The starting design is a 74-residue minibinder directed at an SRPBCC domain-containing protein from Streptosporangiales.

Target sequence: MTGAHDKLAILDEAQDGSLVLRFDRTYPCPQTKVWHTITDTNELSRWFDPWIDYEASSLHFTEGARLSFVAHDSHILHTQSGEVTRADPPHLLEFARASQLLRWQLTADGGGACQLTLTITDDWRTGLTANAPRVHAMLDALRARLSGTRPPPPDLDKLRRAYEHTFR

Starting design: MKKSIKLNDLKFKVDMTEEQLERFEEFIDSLPPEERKKFARKIRAELENSPDGAFVNYIPPGGSFYLFLYFEEE

Here is the predicted structure of the unmutated complex.
Amino acid sequence: MTGAHDKLAILDEAQDGSLVLRFDRTYPCPQTKVWHTITDTNELSRWFDPWIDYEASSLHFTEGARLSFVAHDSHILHTQSGEVTRADPPHLLEFARASQLLRWQLTADGGGACQLTLTITDDWRTGLTANAPRVHAMLDALRARLSGTRPPPPDLDKLRRAYEHTFR
Amino acid sequence: MKKSIKLNDLKFKVDMTEEQLERFEEFIDSLPPEERKKFARKIRAELENSPDGAFVNYIPPGGSFYLFLYFEEE
Repeated sequence: MTGAHDKLAILDEAQDGSLVLRFDRTYPCPQTKVWHTITDTNELSRWFDPWIDYEASSLHFTEGARLSFVAHDSHILHTQSGEVTRADPPHLLEFARASQLLRWQLTADGGGACQLTLTITDDWRTGLTANAPRVHAMLDALRARLSGTRPPPPDLDKLRRAYEHTFR
Repeated sequence: MKKSIKLNDLKFKVDMTEEQLERFEEFIDSLPPEERKKFARKIRAELENSPDGAFVNYIPPGGSFYLFLYFEEE
């Protein structure tokens, strides 16, 4: 099976009309290892968005910090600004980026594994649901990073079709 | 090469090939009015926050996921 795929994300609508896309994952690693892997810039460069120039970016996840995601392969610096709205290591990281709110919650599950919930809150349904396949693949890459393996290239067409079916 | 685009009242430039631009314009045209308005709002916000060069996640069917944005030409 190409790519390690957990269950698909769930899309919910909050009472205020905002949309919440929720991914639930279990990683066979201690919570502190998962926390380090999602908050350390060097670790992020190994599994997180590949378009990011991690050396040029400012990705320090302390509450109130400004974040700067810089795109590589550009003669002009292209940035996407963010802000850490909450940080409670090693349990909770919440930051805003591109008018989306991302919330990472970690809980140890007693068996040496870590439960991760990622929610993405947005009011633009088209963009939120269309991005779900990429976020899914990103979380698969995180699993590979935590396991010390190289993730296979994602089959984004398969994921896109699965999510289109789910969200229709 | 930078291409000019109009999205509702918003004018901006993107760095796309002709094929990418065609797909992006089809995507824009396919959006329901409220979704198109929300997309325009997101683009404006990114341009205002990064006037020298901004980007937003662009999620078309079969297209690029990253859209590099520039303010309107002179």

The binder meets the target along two patches. On one, Glu35, Lys38, Phe39, Arg41 and Lys42 of its second helix, together with Phe27 and Leu31, gather around target residues Asp122 to Thr126. On the other, binder Gly53 and Phe55 form backbone hydrogen bonds with target Thr79 and Gln80, while Phe55, Tyr66, Phe68 and Tyr70 cover the surface formed by target Trp51, Ala71 and His78. All structures and binding changes described here are computed, and none has been confirmed by measurement.

## Variant 1: S50F

S50F gives a large predicted loss in affinity. Binder Ser50 sits in a loop and only grazes target Thr79 and Ser81. With phenylalanine there, the binder cannot be placed reliably on the target, possibly because the ring is too bulky for this polar edge.

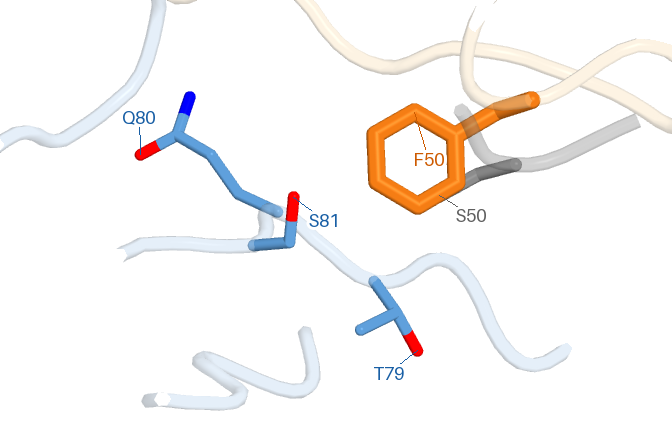
S50F near target Thr79, Gln80 and Ser81, with the old side chain in gray, the new one in orange and target residues in blue. These views use one predicted model apiece and draw its polar contacts as dashes; the text counts only contacts that most of the models share.

## Variant 2: F39L

The F39L binder is predicted to bind more weakly than the parent sequence, still the starting design. Both side chains rest against target Trp124 from the second helix, but binder Phe55 loses its packing with target Gln80. That distant change may contribute, as the local contacts offer no explanation.

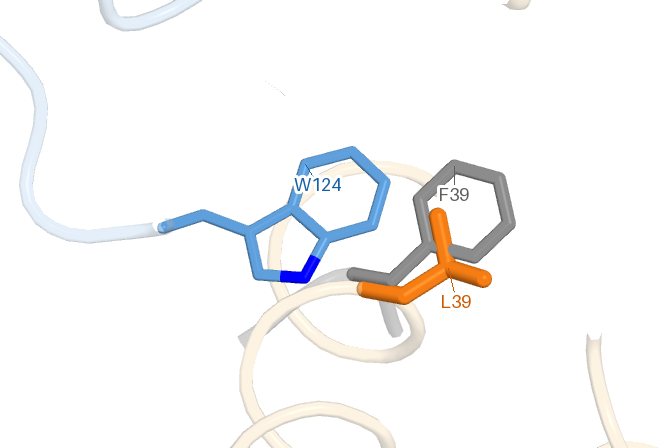
F39L beside target Trp124.

## Variant 3: K42A

One would expect the K42A variant to bind much more weakly than the parent sequence. Binder Lys42 forms a salt bridge with target Asp122, donates a hydrogen bond to the Ser99 backbone and lies along Trp124. Alanine has neither the reach nor the charge for this, which probably explains why no dependable binding mode emerges.

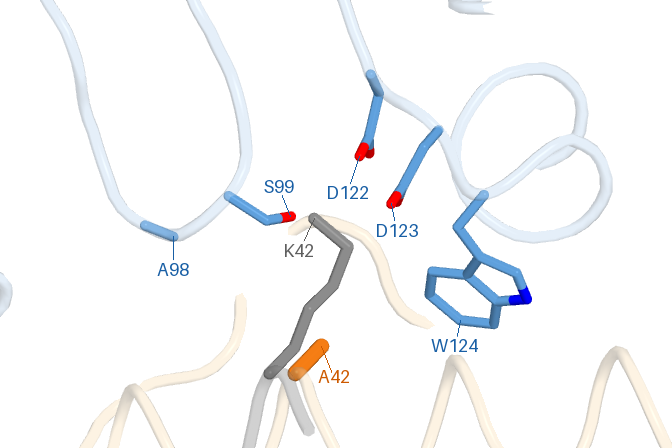
K42A with target Ala98, Ser99, Asp122, Asp123 and Trp124.

## Variant 4: K38Y

The K38Y form is modelled to grip the target far less tightly. Binder Lys38, in the second helix, hydrogen-bonds to the backbone of target Asp123 and lies against Asp123 and Trp124. Tyrosine leaves the binder's placement uncertain, suggesting that a rigid, neutral ring cannot replace a flexible, positive chain beside this acidic loop.

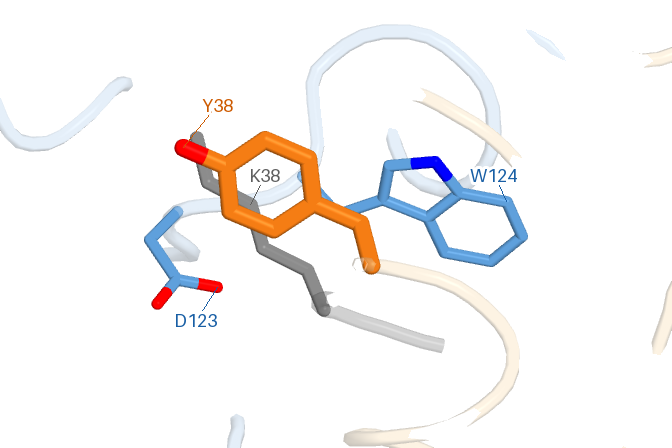
K38Y next to target Asp123 and Trp124.

## Variant 5: I59D

Following I59D, the predicted complex is far more stable. Binder Ile59, in a loop, touches Ala130 and Asn131 on a target helix. Aspartate keeps the Ala130 contact, gives up Asn131 and forms a salt bridge with target Arg134. This charge pairing is the likely source of the gain, and I59D is carried into the parent sequence.

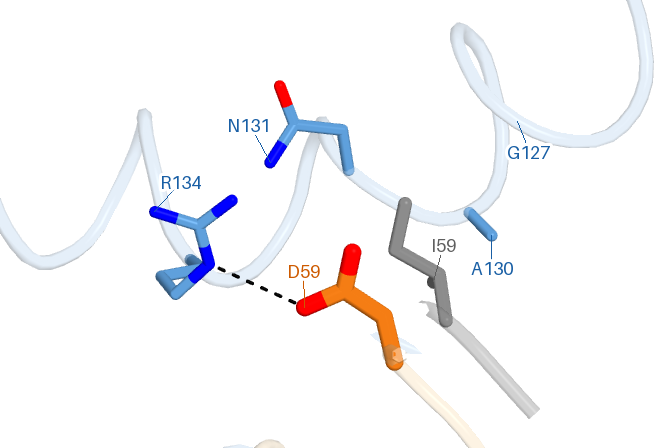
I59D with target Gly127, Ala130, Asn131 and Arg134.

## Variant 6: F39L

With F39L made on the Asp59 background, the computed bond with the target is stronger than in the parent sequence. Leucine again preserves the contact with target Trp124, while binder Ser50 loses a hydrogen bond to target Thr79. These contacts do not explain the reversal from variant 2, but a substitution's predicted effect can evidently depend on its background. F39L joins I59D in the parent sequence.

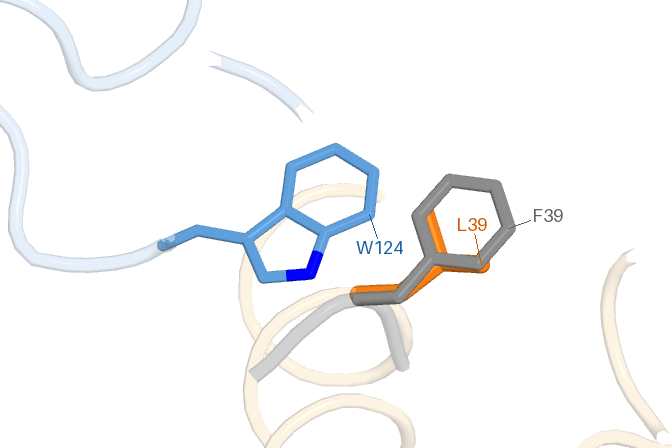
F39L against target Trp124.

## Variant 7: F55I

F55I produces a large predicted drop in affinity. Binder Phe55, in the third strand, contacts target Trp51, Ala71 and His78. Isoleucine retains the backbone hydrogen bonds to Thr79 and Gln80 but trades the Ala71 contact for one with Thr79. Elsewhere, binder Ser50 gains a hydrogen bond to Thr79, but Asn49 and Ser50 lose target Ser81, and Tyr58 loses target Trp124. A broad ring appears to fill this site better than a branched chain.

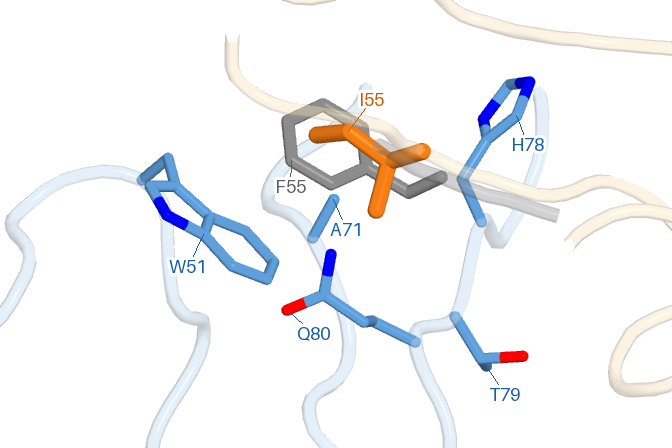
F55I among target Trp51, Ala71, His78, Thr79 and Gln80.

## Variant 8: A54Q

The A54Q binder is predicted to bind far more weakly than the parent sequence. Binder Ala54 makes only glancing contact with target His78 and Thr79, yet glutamine yields no trustworthy model of the complex. Because the position lies between two binder residues that pair with the target backbone, a larger polar side chain may disturb that pairing.

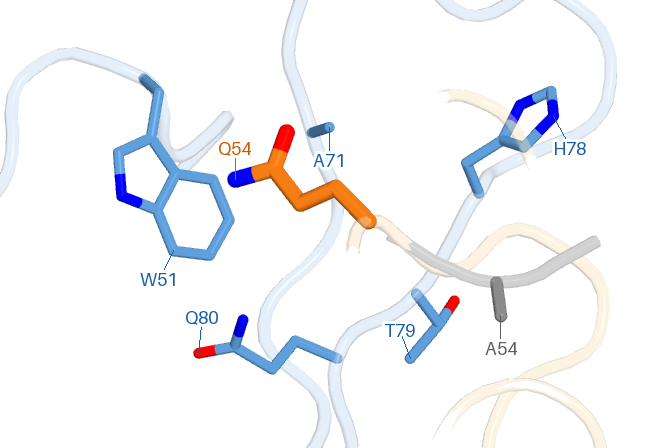
A54Q laid onto the earlier design's pose, with target Trp51, Ala71, His78, Thr79 and Gln80.

## Variant 9: F68Y

One would expect the F68Y variant to bind about as tightly as the parent sequence. In the binder's fourth strand, either ring contacts target Ala71, Ser74 and His78. The tyrosine hydroxyl adds a hydrogen bond to the target His72 backbone, whose benefit may be offset by the cost of shedding water. Phe68 is retained.

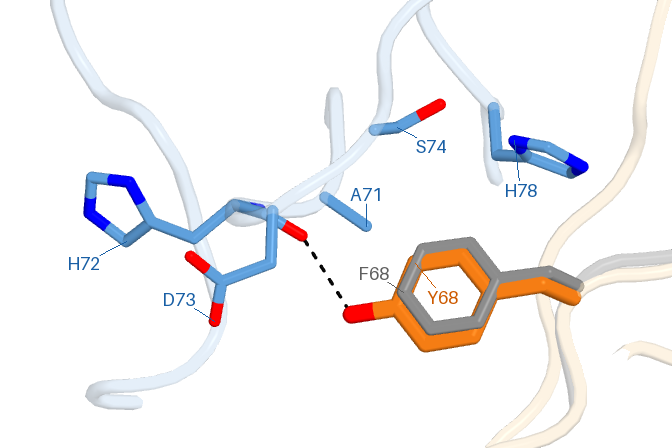
F68Y with target Ala71, His72, Asp73, Ser74 and His78.

## Variant 10: L31F

The L31F form has a much looser predicted grip on the target. Binder Leu31, in the loop before the second helix, rests on target Thr126. With phenylalanine, the binding orientation is unresolved, perhaps because the larger ring crowds this spot.

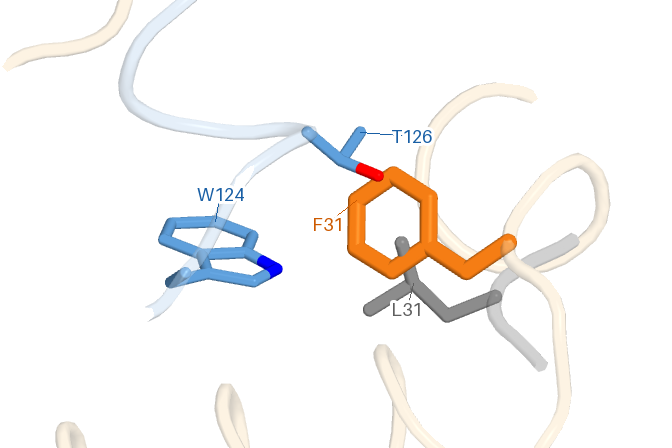
L31F near target Trp124 and Thr126.

## Variant 11: E35D

Following E35D, the modelled complex is much less stable. Binder Glu35 hydrogen-bonds to target Trp124 and Thr126 and to the backbone of Arg125 and Thr126. Aspartate keeps bonds to Trp124 and Thr126 but loses those involving backbone atoms, and binder Phe27 and Leu31 lose their target contacts. The charge is unchanged, so glutamate's extra reach seems to be what matters.

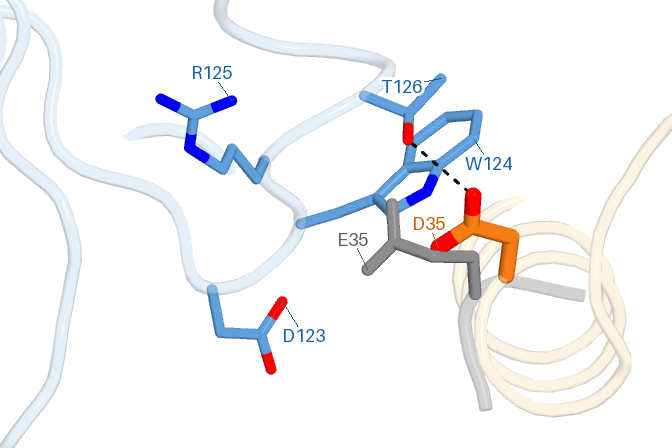
E35D with target Asp123, Trp124, Arg125 and Thr126.

## Variant 12: G53A

In the G53A variant, the computed bond with the target is far weaker than in the parent sequence. Alanine keeps this loop residue's backbone pairing with target Thr79 and adds contact with His78. Binder Asn57 and Pro61 gain contacts with target Gln80 and Arg160, respectively, while Ser50 loses its hydrogen bond to the Thr79 backbone. The contacts alone do not account for so large a loss; the loop may need a conformation that favors glycine.

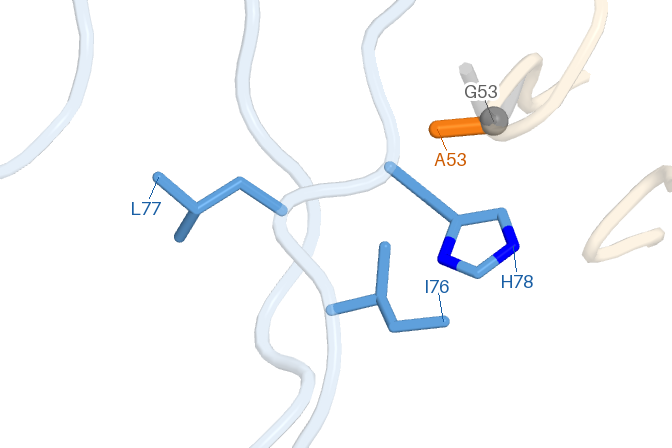
G53A beside target Ile76, Leu77 and His78.

## Variant 13: F68L

F68L brings a large predicted loss in affinity. Leucine keeps contact with target His78 but, unlike Phe68, does not reach Ala71 or Ser74. Binder Ser50, Ser64 and Tyr70 also lose contacts with target Ser81, Arg134 and Ile76, respectively. Since tyrosine is tolerated here, the site appears to need the breadth of an aromatic ring.

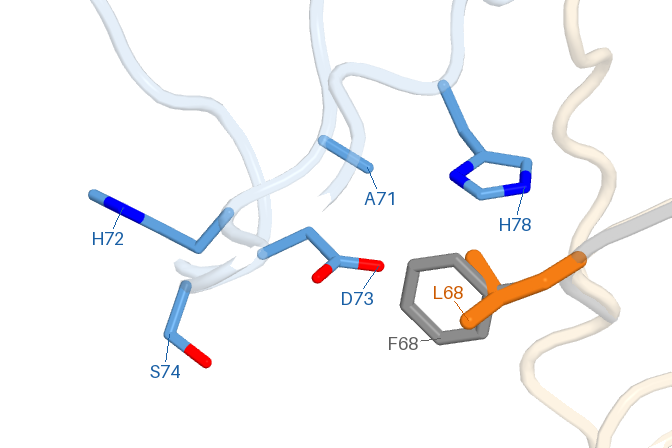
F68L with target Ala71, His72, Asp73, Ser74 and His78.

## Variant 14: E46W

The E46W binder is predicted to bind much more weakly than the parent sequence. Binder Glu46, in the second helix, lies at the fringe of contact with target Thr79 to Ser81, Ala98 and Ser99. Tryptophan prevents a convincing fit, plausibly because this small, largely polar space cannot hold an indole ring.

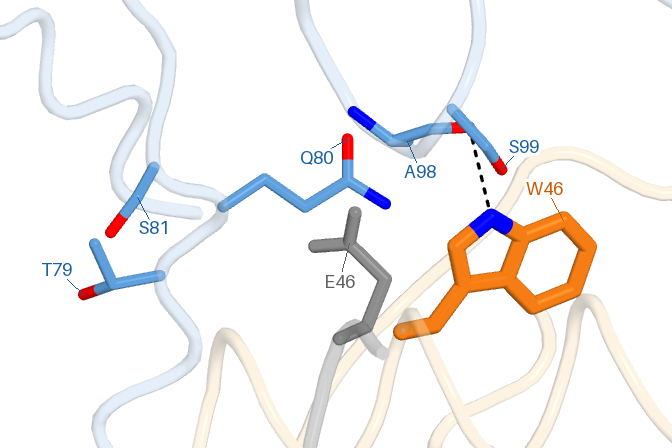
E46W facing target Thr79, Gln80, Ser81, Ala98 and Ser99.

## Variant 15: K38N

One would expect the K38N variant to bind far less tightly than the parent sequence. Asparagine still touches target Trp124 but loses the lysine's hydrogen bond and packing with Asp123. Binder Lys42 gains a salt bridge to Asp123, while Phe27 and Leu31 lose their target contacts. Together with K38Y, this suggests that the position needs lysine's flexible reach, its charge, or both.

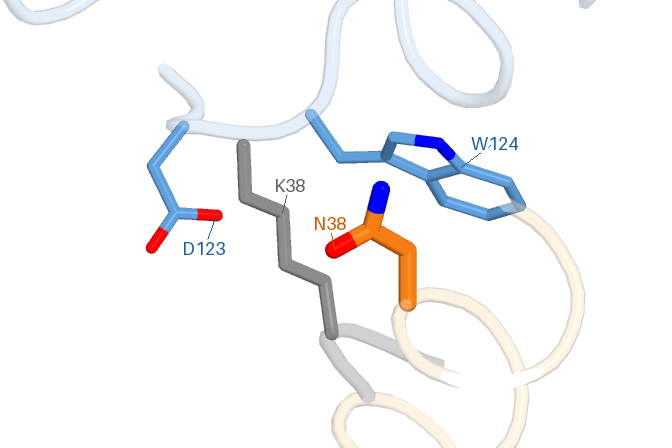
K38N next to target Asp123 and Trp124.

## Variant 16: A54N

The A54N form is modelled to hold the target much less tightly. Like alanine, asparagine only skims the target, here at His78, Thr79 and Gln80. However, binder Phe55 loses its backbone pairing with target Thr79, Phe68 loses target Ala71, and Glu35 loses its bond to the target Arg125 backbone. As with glutamine, a larger polar side chain seems to unsettle the neighboring strand contacts.

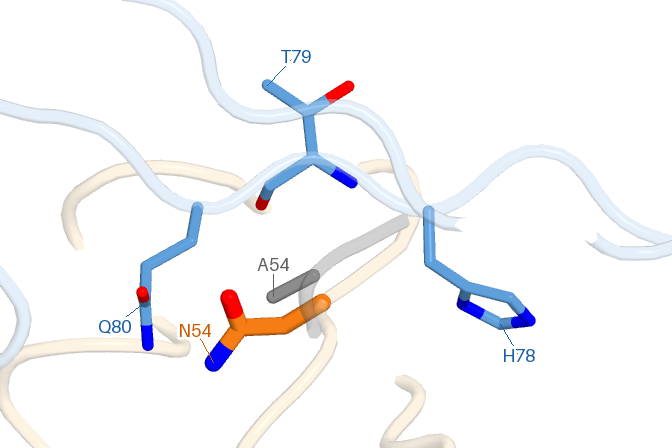
A54N beside target His78, Thr79 and Gln80.

## Final design and target preferences

The best design carries I59D and F39L. It has a confidently modelled interface and is predicted to bind far more strongly than the starting design.

Final design: MKKSIKLNDLKFKVDMTEEQLERFEEFIDSLPPEERKKLARKIRAELENSPDGAFVNYDPPGGSFYLFLYFEEE

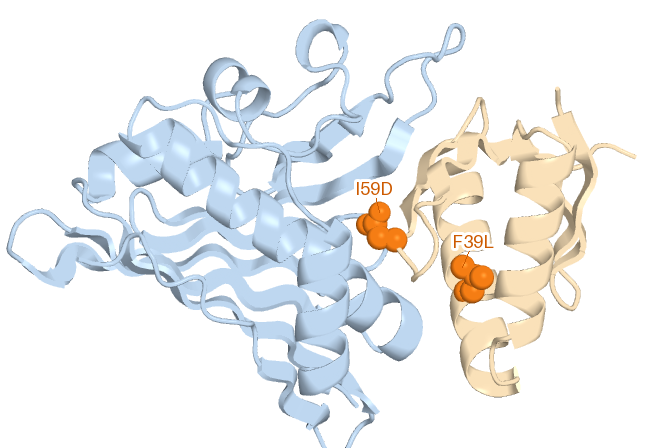
The whole final complex, with the target in pale blue, the binder in pale orange and the side chains that differ from the start as orange spheres.

Around target Asp122 to Thr126, the predictions favor long, charged side chains on the binder's second helix: glutamate at 35 to reach the target backbone, and lysines at 38 and 42 beside the aspartates. Leucine is preferred to phenylalanine at binder position 31, and also at 39, though there only with Asp59 present. Aspartate at 59, pairing with target Arg134, gives the largest predicted gain.

Across target Trp51, Ala71 and His78, the predictions favor aromatic rings, with phenylalanine at binder position 55 and either phenylalanine or tyrosine at 68. Glycine at 53 and alanine at 54 suit the backbone pairing with target Thr79. The changes to avoid are shortening the charged side chains, replacing Lys38 with a ring, making 55 or 68 aliphatic, and adding bulk at 31, 46, 50, 53 or 54, where slight contact with the target need not mean there is room to spare.